# Shaping a minibinder for a PadR-domain transcription regulator

The target, a transcription regulator PadR N-terminal domain-containing protein: MTEAGPLHDLTAFQRDLLVVTAKNDGAKGLRLKAELEDLYGEEVNHGRLYPNLDTLVQKGLISKSERDKRTNEYRVTARGRRELSHHIRWLIAADDEVEA

The starting binder, 94 residues long: MSLEELEERVVEKVEAALEEGAGSPHELRLAMLDALQDLFDENPDEERTARTMIRVLRERFGERALRSMGEVVRSAGLEEEFLAVYARVYAEAQ

Predicted starting complex, target first:
Amino acid sequence: MTEAGPLHDLTAFQRDLLVVTAKNDGAKGLRLKAELEDLYGEEVNHGRLYPNLDTLVQKGLISKSERDKRTNEYRVTARGRRELSHHIRWLIAADDEVEA
Amino acid sequence: MSLEELEERVVEKVEAALEEGAGSPHELRLAMLDALQDLFDENPDEERTARTMIRVLRERFGERALRSMGEVVRSAGLEEEFLAVYARVYAEAQ
């Protein structure tokens, strides 16, 4: 069984989306879309955004609210926070090697 | 929800968004987008909601606020039907 390593199963877009969701806990999809567009400087359409949110939900990294609303709210799970923290430490380790 | 109740809800959401977004244009844009989405979620008669929002923004908050919301809608894209409805009604009101 693979130890909980970096978020290697995610595309770059999915990894960025996880980070954006962590920074905007409880946000609706349009807010996450706007944040990604600001990050990329280009449009992120619905056909890219929502299937990737659903993928992150399926992988247990974020959750979505299914209340009686037209729009879901998204939140990073405990597993998602742990995986993100692990990835950050992995990046930090690489940076320490460069500076040494 | 009655028209009066919808008007009061619009005022509440816009006031909250202006307060939340006072720190930066980025935060204001996000707060305004949240307010927009909340109002349409609560009031799914999209044309009635859009017309009420535009009237209240103009009358209670002024042309600058109305224009700002119009820009938020335009930048969010028109893939969502309620955004497209808002944009059409906004254009008609100009």
């Amino acid at each position: 069984m693979t130890e909980a390593g970096p978020l290697h199963d995610l595309t770059a877009f999915q990894r960025d989306l996880l980070v954006v969701t962590a920074k905007n806990d409880g946000a609706k999809g349009l807010r996450l879309k706007a944040e990604l567009e600001d990050l990329y400087g280009e449009e992120v359409n619905h056909g890219r955004l929502y299937p990737n949110l659903d993928t992150l939900v399926q992988k247990g990294l974020i959750s979505k609210s299914e209340r009686d609303k037209r729009t879901n709210e998204y939140r990073v799970t405990a597993r998602g926070r742990r995986e993100l923290s692990h990835h950050i430490r992995w990046l930090i380790a690489a940076d320490d090697e460069v500076e040494a | 929800m009655s028209l009066e109740e919808l008007e009061e809800r619009v005022v509440e959401k816009v006031e909250a968004a202006l307060e939340e977004g006072a720190g930066s244009p980025h935060e204001l844009r996000l707060a305004m987008l949240d307010a927009l989405q909340d109002l349409f979620d609560e009031n799914p008669d999209e044309e009635r909601t859009a017309r009420t929002m535009i009237r209240v923004l103009r009358e209670r908050f002024g042309e600058r606020a109305l224009r700002s919301m119009g820009e938020v809608v335009r930048s969010a894209g028109l893939e969502e039907e309620f955004l497209a409805v808002y944009a059409r009604v906004y254009a008609e009101a100009q």

The binder's second helix lies against target Lys28, Leu30, Arg31, Glu35, Asp38 and Thr71. Its third helix reaches target Arg70, and the loop between its fourth and fifth helices meets target His46. All structures and binding changes here are computed, not measured.

## The binder's loop and surrounding helices

Does the S75H and E79Q variant show enhanced affinity over the starting design? No, predicted affinity is diminished. Binder Ser75, in helix 4, only grazes target Glu37, while loop residue Glu79 hydrogen-bonds to target His46. Disturbing that bonding may be the cost, but the variant has no reliable pose, and either substitution could be responsible.

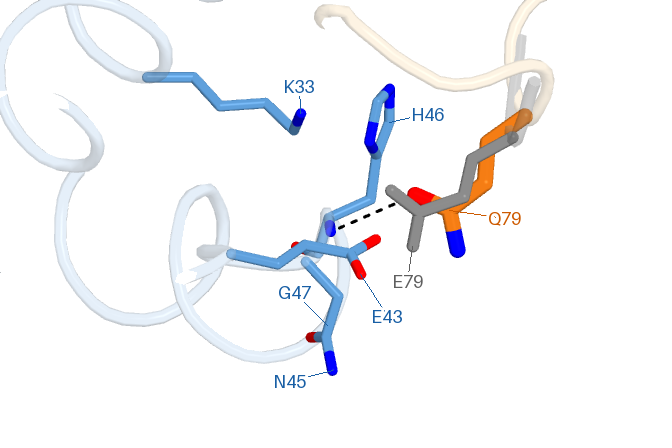
E79Q near target Glu43, Asn45 and His46, with the old side chain gray, the new one orange and target residues blue. The close-ups each come from a single predicted structure, whose polar contacts are dashed; the text follows the consensus of the predictions, so the two can differ.

Does combining E27R, Q37E and E80K enhance binding to the target? No, it reduces predicted binding. In binder helix 2, Glu27 brushes target Arg31, and Gln37 rests against target Lys28, Leu30 and Thr71. The binder's loop residue Glu80 hydrogen-bonds to target His46. With three charges altered and no dependable structure, the cause stays open.

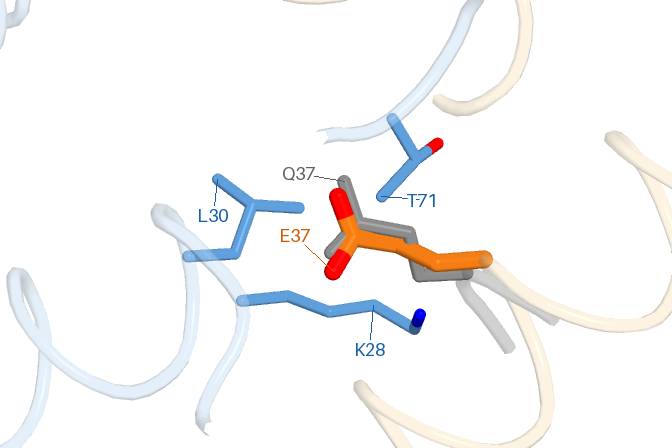
Q37E beside target Lys28, Leu30 and Thr71.

What verdict describes the predicted binding consequence of F40Y with F82M? Decline. Binder Phe40, in helix 2, has no lasting target contact, whereas Phe82, in helix 5, leans on target Leu30. A flexible methionine may cover that leucine less well than a ring, though the pair cannot be confidently placed or judged separately.

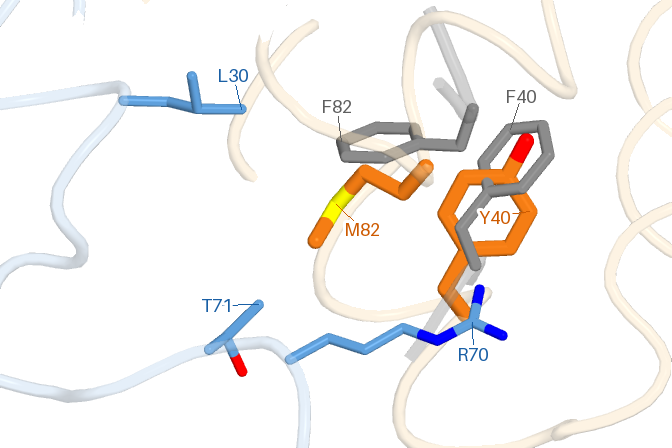
F82M and F40Y with target Leu30, Arg70 and Thr71.

Does Q37E alone show enhanced affinity over the running best, still the starting design? No, computed affinity is diminished, and the pose is uncertain. An acid near target Lys28 looks attractive, but this position also lies against target Leu30. In this setting, shielding a charge from water may cost more than the attraction repays.

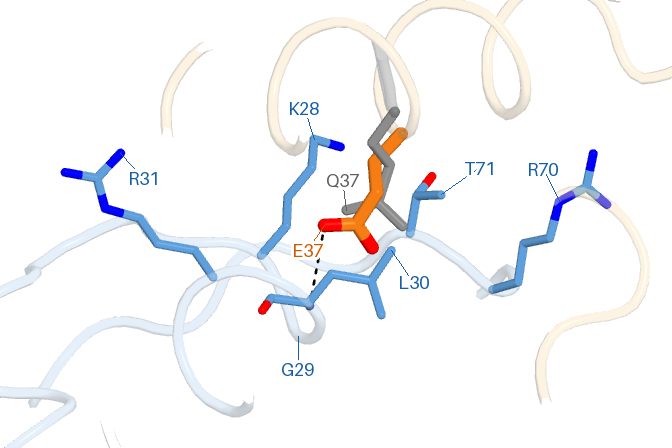
Q37E among target Lys28, Gly29, Leu30, Arg31 and Thr71.

Do E27R, L30F and E46L together enhance binding? No, they are predicted to reduce it. Leucine cannot keep the salt bridge from binder Glu46, in helix 3, to target Arg70. Phenylalanine may crowd the spot where binder Leu30 meets target Arg31 and Glu35, and the new arginine could repel that same Arg31. Without a settled pose, all remain possibilities.

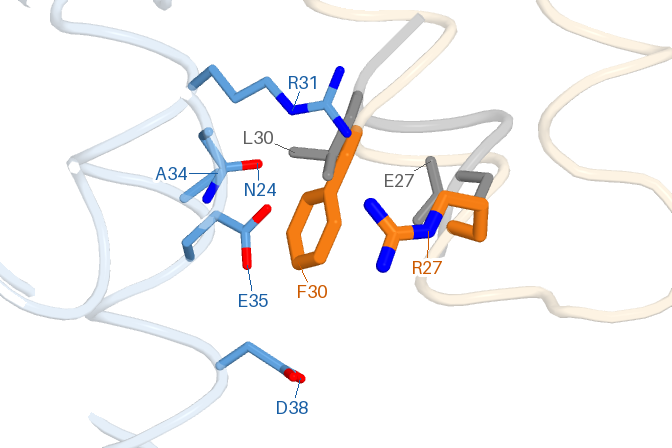
L30F and E27R near target Arg31, Ala34, Glu35 and Asp38.

What is the modelled consequence of A31G, Q37E and S75R? Improvement, and all three carry forward. Binder Glu37 stays against target Lys28 and Leu30 and adds a hydrogen bond to that leucine's backbone. Binder Gly31, in helix 2, skims target Arg31 as alanine does, and binder Arg75 finds no consistent partner. Binder Arg29 moves its salt bridge from target Asp38 to target Glu37, while binder His26 loses its hydrogen bond to that Asp38. Since Q37E alone does worse, the gain seems to need one or both companions, perhaps through a shift in how helix 2 sits.

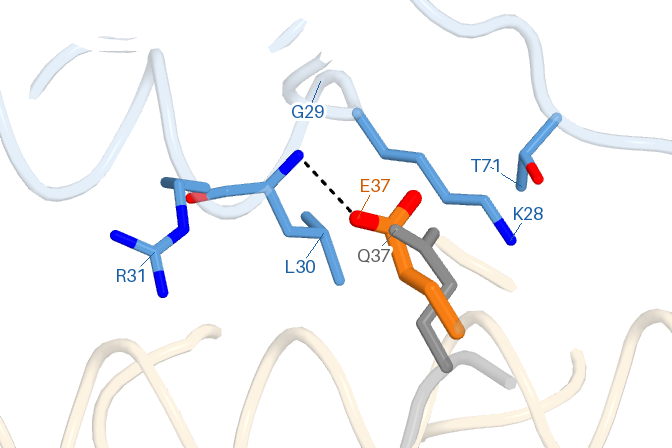
Q37E with target Lys28, Leu30, Arg31 and Thr71.

## Around target Arg70 and Leu30

Does the E46D variant show enhanced affinity over the running best? Yes, predicted affinity is enhanced, and the substitution is kept. Both acids form a salt bridge from binder helix 3 to target Arg70. Aspartate is one carbon shorter and may give up less freedom on pairing, although the contacts themselves show no difference.

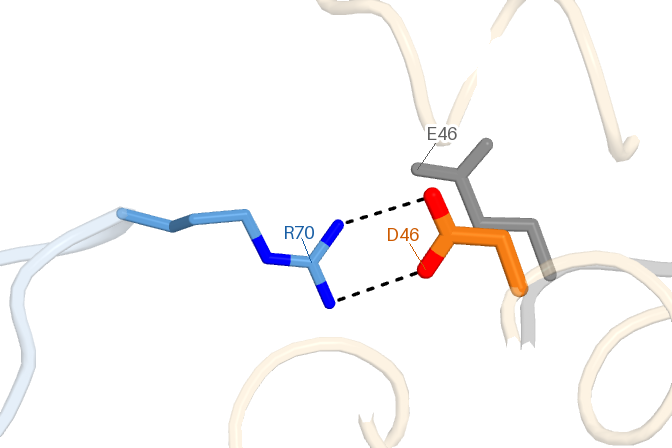
E46D opposite target Arg70.

Does E27S with L83V enhance binding? Yes, it enhances modelled binding, and both join the running best. Binder position 27 has no stable target contact before or after, and position 83, in helix 5, stays at the fringe of target Leu30. Elsewhere, binder Phe82 gains contact with target Thr71, binder Glu79 loses its hydrogen bonding to target His46, and binder Arg29 nears the like-charged target Lys33. These mixed changes do not clearly explain the gain.

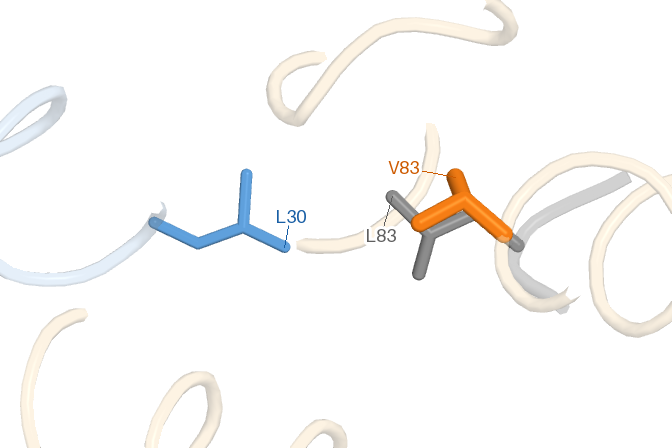
L83V beside target Leu30.

Which word sums up the predicted effect of F40E? Decline, and a large one. Binder Phe40 only brushes target Arg70, so an acid might seem a better partner, yet no trustworthy pose emerges. The ring may support the binder's own fold, a role that target contacts would not reveal.

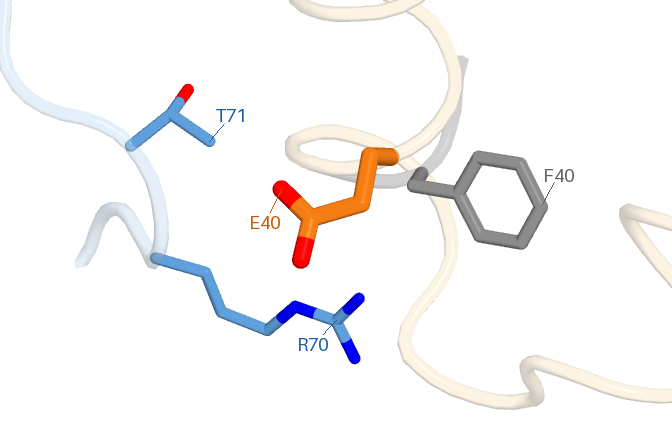
F40E laid onto the earlier design's pose, near target Arg70 and Thr71.

Does the F40I and E79Y variant show enhanced affinity over the running best? No, expected affinity is greatly diminished. Isoleucine keeps binder position 40 hydrophobic but changes its shape, while tyrosine puts a bulky ring where binder Glu79 rests on target His46. Either could spoil the fit, and the new contacts are unresolved.

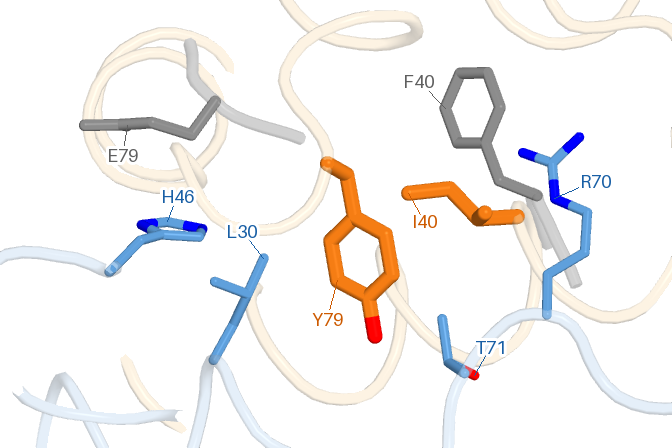
E79Y and F40I overlaid on the earlier pose, with target Leu30, His46, Arg70 and Thr71.

## The middle of binder helix 2

Does E37A enhance binding to the target? No, predicted binding is essentially unaltered, and the running best keeps its glutamate. Alanine gives up the close contact with target Lys28 and Leu30 and the bond to the leucine's backbone, only grazing target Lys28 and Thr71. Those interactions may just about repay the cost of partly burying an acid.

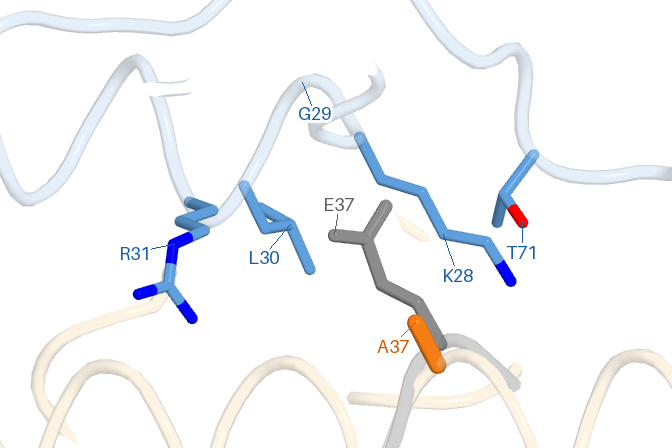
E37A near target Lys28, Leu30 and Thr71.

What verdict fits the computed effect of L30Y on binding? Decline. Tyrosine keeps the binder leucine's contacts with target Arg31 and Glu35, reaches target Ala34 and hydrogen-bonds to target Asp38. Binder His26 and Arg29 also regain their bonds to that aspartate. However, His26 loses its hydrogen bond to target Glu35, and binder Asp41 parts from target Lys69. The larger ring may nudge the helix into a less favorable position despite the added contacts.

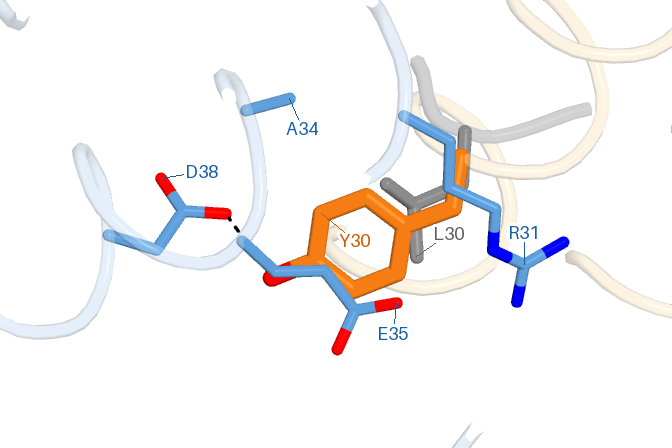
L30Y against target Arg31, Ala34, Glu35 and Asp38.

Does E37P with A76I show enhanced affinity over the running best? No, modelled affinity is sharply diminished, with no clear pose. Alanine is tolerated at binder position 37, so losing the glutamate's contacts is an unlikely cause, but proline could distort helix 2. Isoleucine may also crowd helix 4, where the backbone of binder Ala76 hydrogen-bonds to target Lys33. This round cannot separate the two.

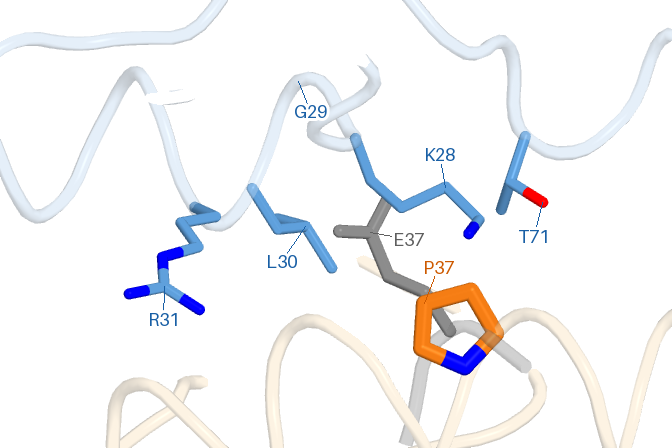
E37P beside target Lys28, Gly29, Leu30 and Arg31.

## Around target Tyr50, Arg31 and Glu37

Do E80K and A91R together enhance binding? Yes, they are predicted to enhance it, and both are kept. Binder Glu80 touches target His46 and hydrogen-bonds to target Tyr50, whereas lysine lies against both rings, which may suit its long carbon chain. Position 91, in binder helix 5, has no regular target contact either way, and binder Phe82 loses contact with target Leu30. The lysine is a tempting explanation, but it is never tested alone and also appears in the losing second round.

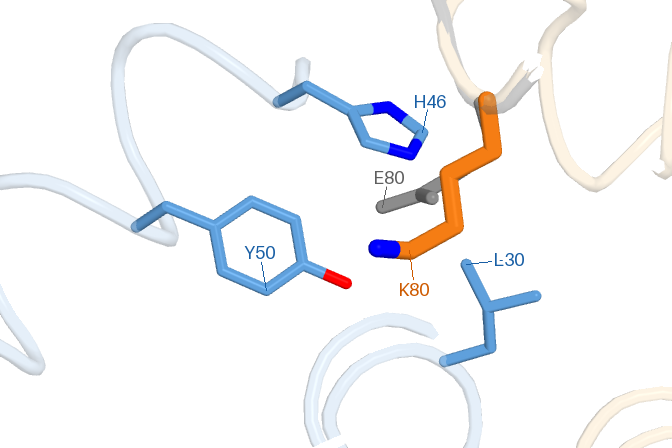
E80K with target Leu30, His46 and Tyr50.

How is binding predicted to respond to E20W with D34W? Decline, by a wide margin. Binder Glu20, in helix 1, and Asp34, in helix 2, both form salt bridges with target Arg31. The tryptophans remove those charges and add bulk, which plausibly explains why no convincing complex is found, though neither change is isolated.

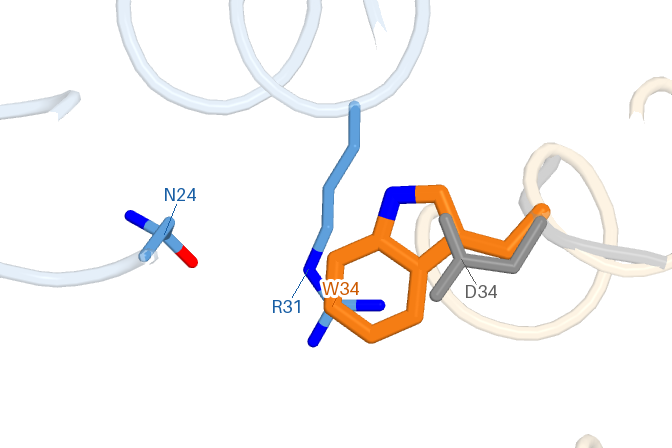
D34W placed on the earlier pose, near target Asn24 and Arg31.

Does the R29M and F40L variant show enhanced affinity over the running best? No, computed affinity is much diminished, and the pose is undetermined. Binder Arg29 lies on target Ala34 and pairs with target Glu37. Methionine would relieve repulsion from target Lys33 but forfeit that salt bridge. Binder Phe40 now hydrogen-bonds to target Arg70 through its backbone, as leucine also could, so any harm there probably comes from side-chain shape.

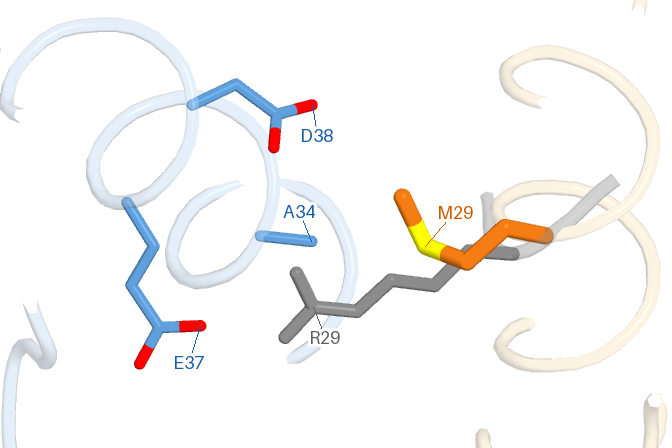
R29M near target Ala34, Glu37 and Asp38.

## The whole interface

The overall best design carries E27S, A31G, Q37E, E46D, S75R, E80K, L83V and A91R. Its interface is confidently modelled, and it is predicted to bind far better than the start.

Its sequence: MSLEELEERVVEKVEAALEEGAGSPHSLRLGMLDALEDLFDENPDDERTARTMIRVLRERFGERALRSMGEVVRRAGLEKEFVAVYARVYREAQ

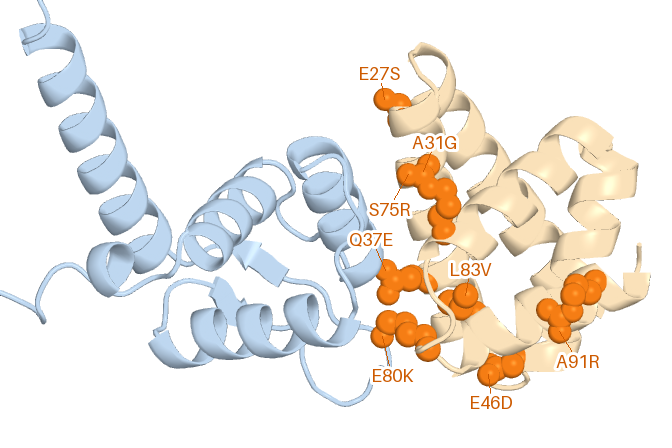
The final complex, with the target pale blue, the binder pale orange and side chains that differ from the start as orange spheres.

The predictions favor binder acids facing the target's basic residues: Glu20 and Asp34 at target Arg31, Asp38 and Asp41 at target Lys28, and Asp46 at target Arg70. Only the preference for aspartate at position 46 is isolated, and the Lys28 partners are never varied.

Elsewhere on the binder, they favor leucine over tyrosine at 30 and phenylalanine at 40, while 37 accepts glutamate or alanine once the other changes around it are in place. Combined substitutions give weaker support to arginine at 29 facing target Glu37, a small residue at 76 beside target Lys33, and Glu79 and Lys80 at the target's His46 and Tyr50 patch. The predictions argue against proline within helix 2, bulky or hydrophobic replacements for salt-bridging residues, and discarding Phe40 merely because its target contact looks slight.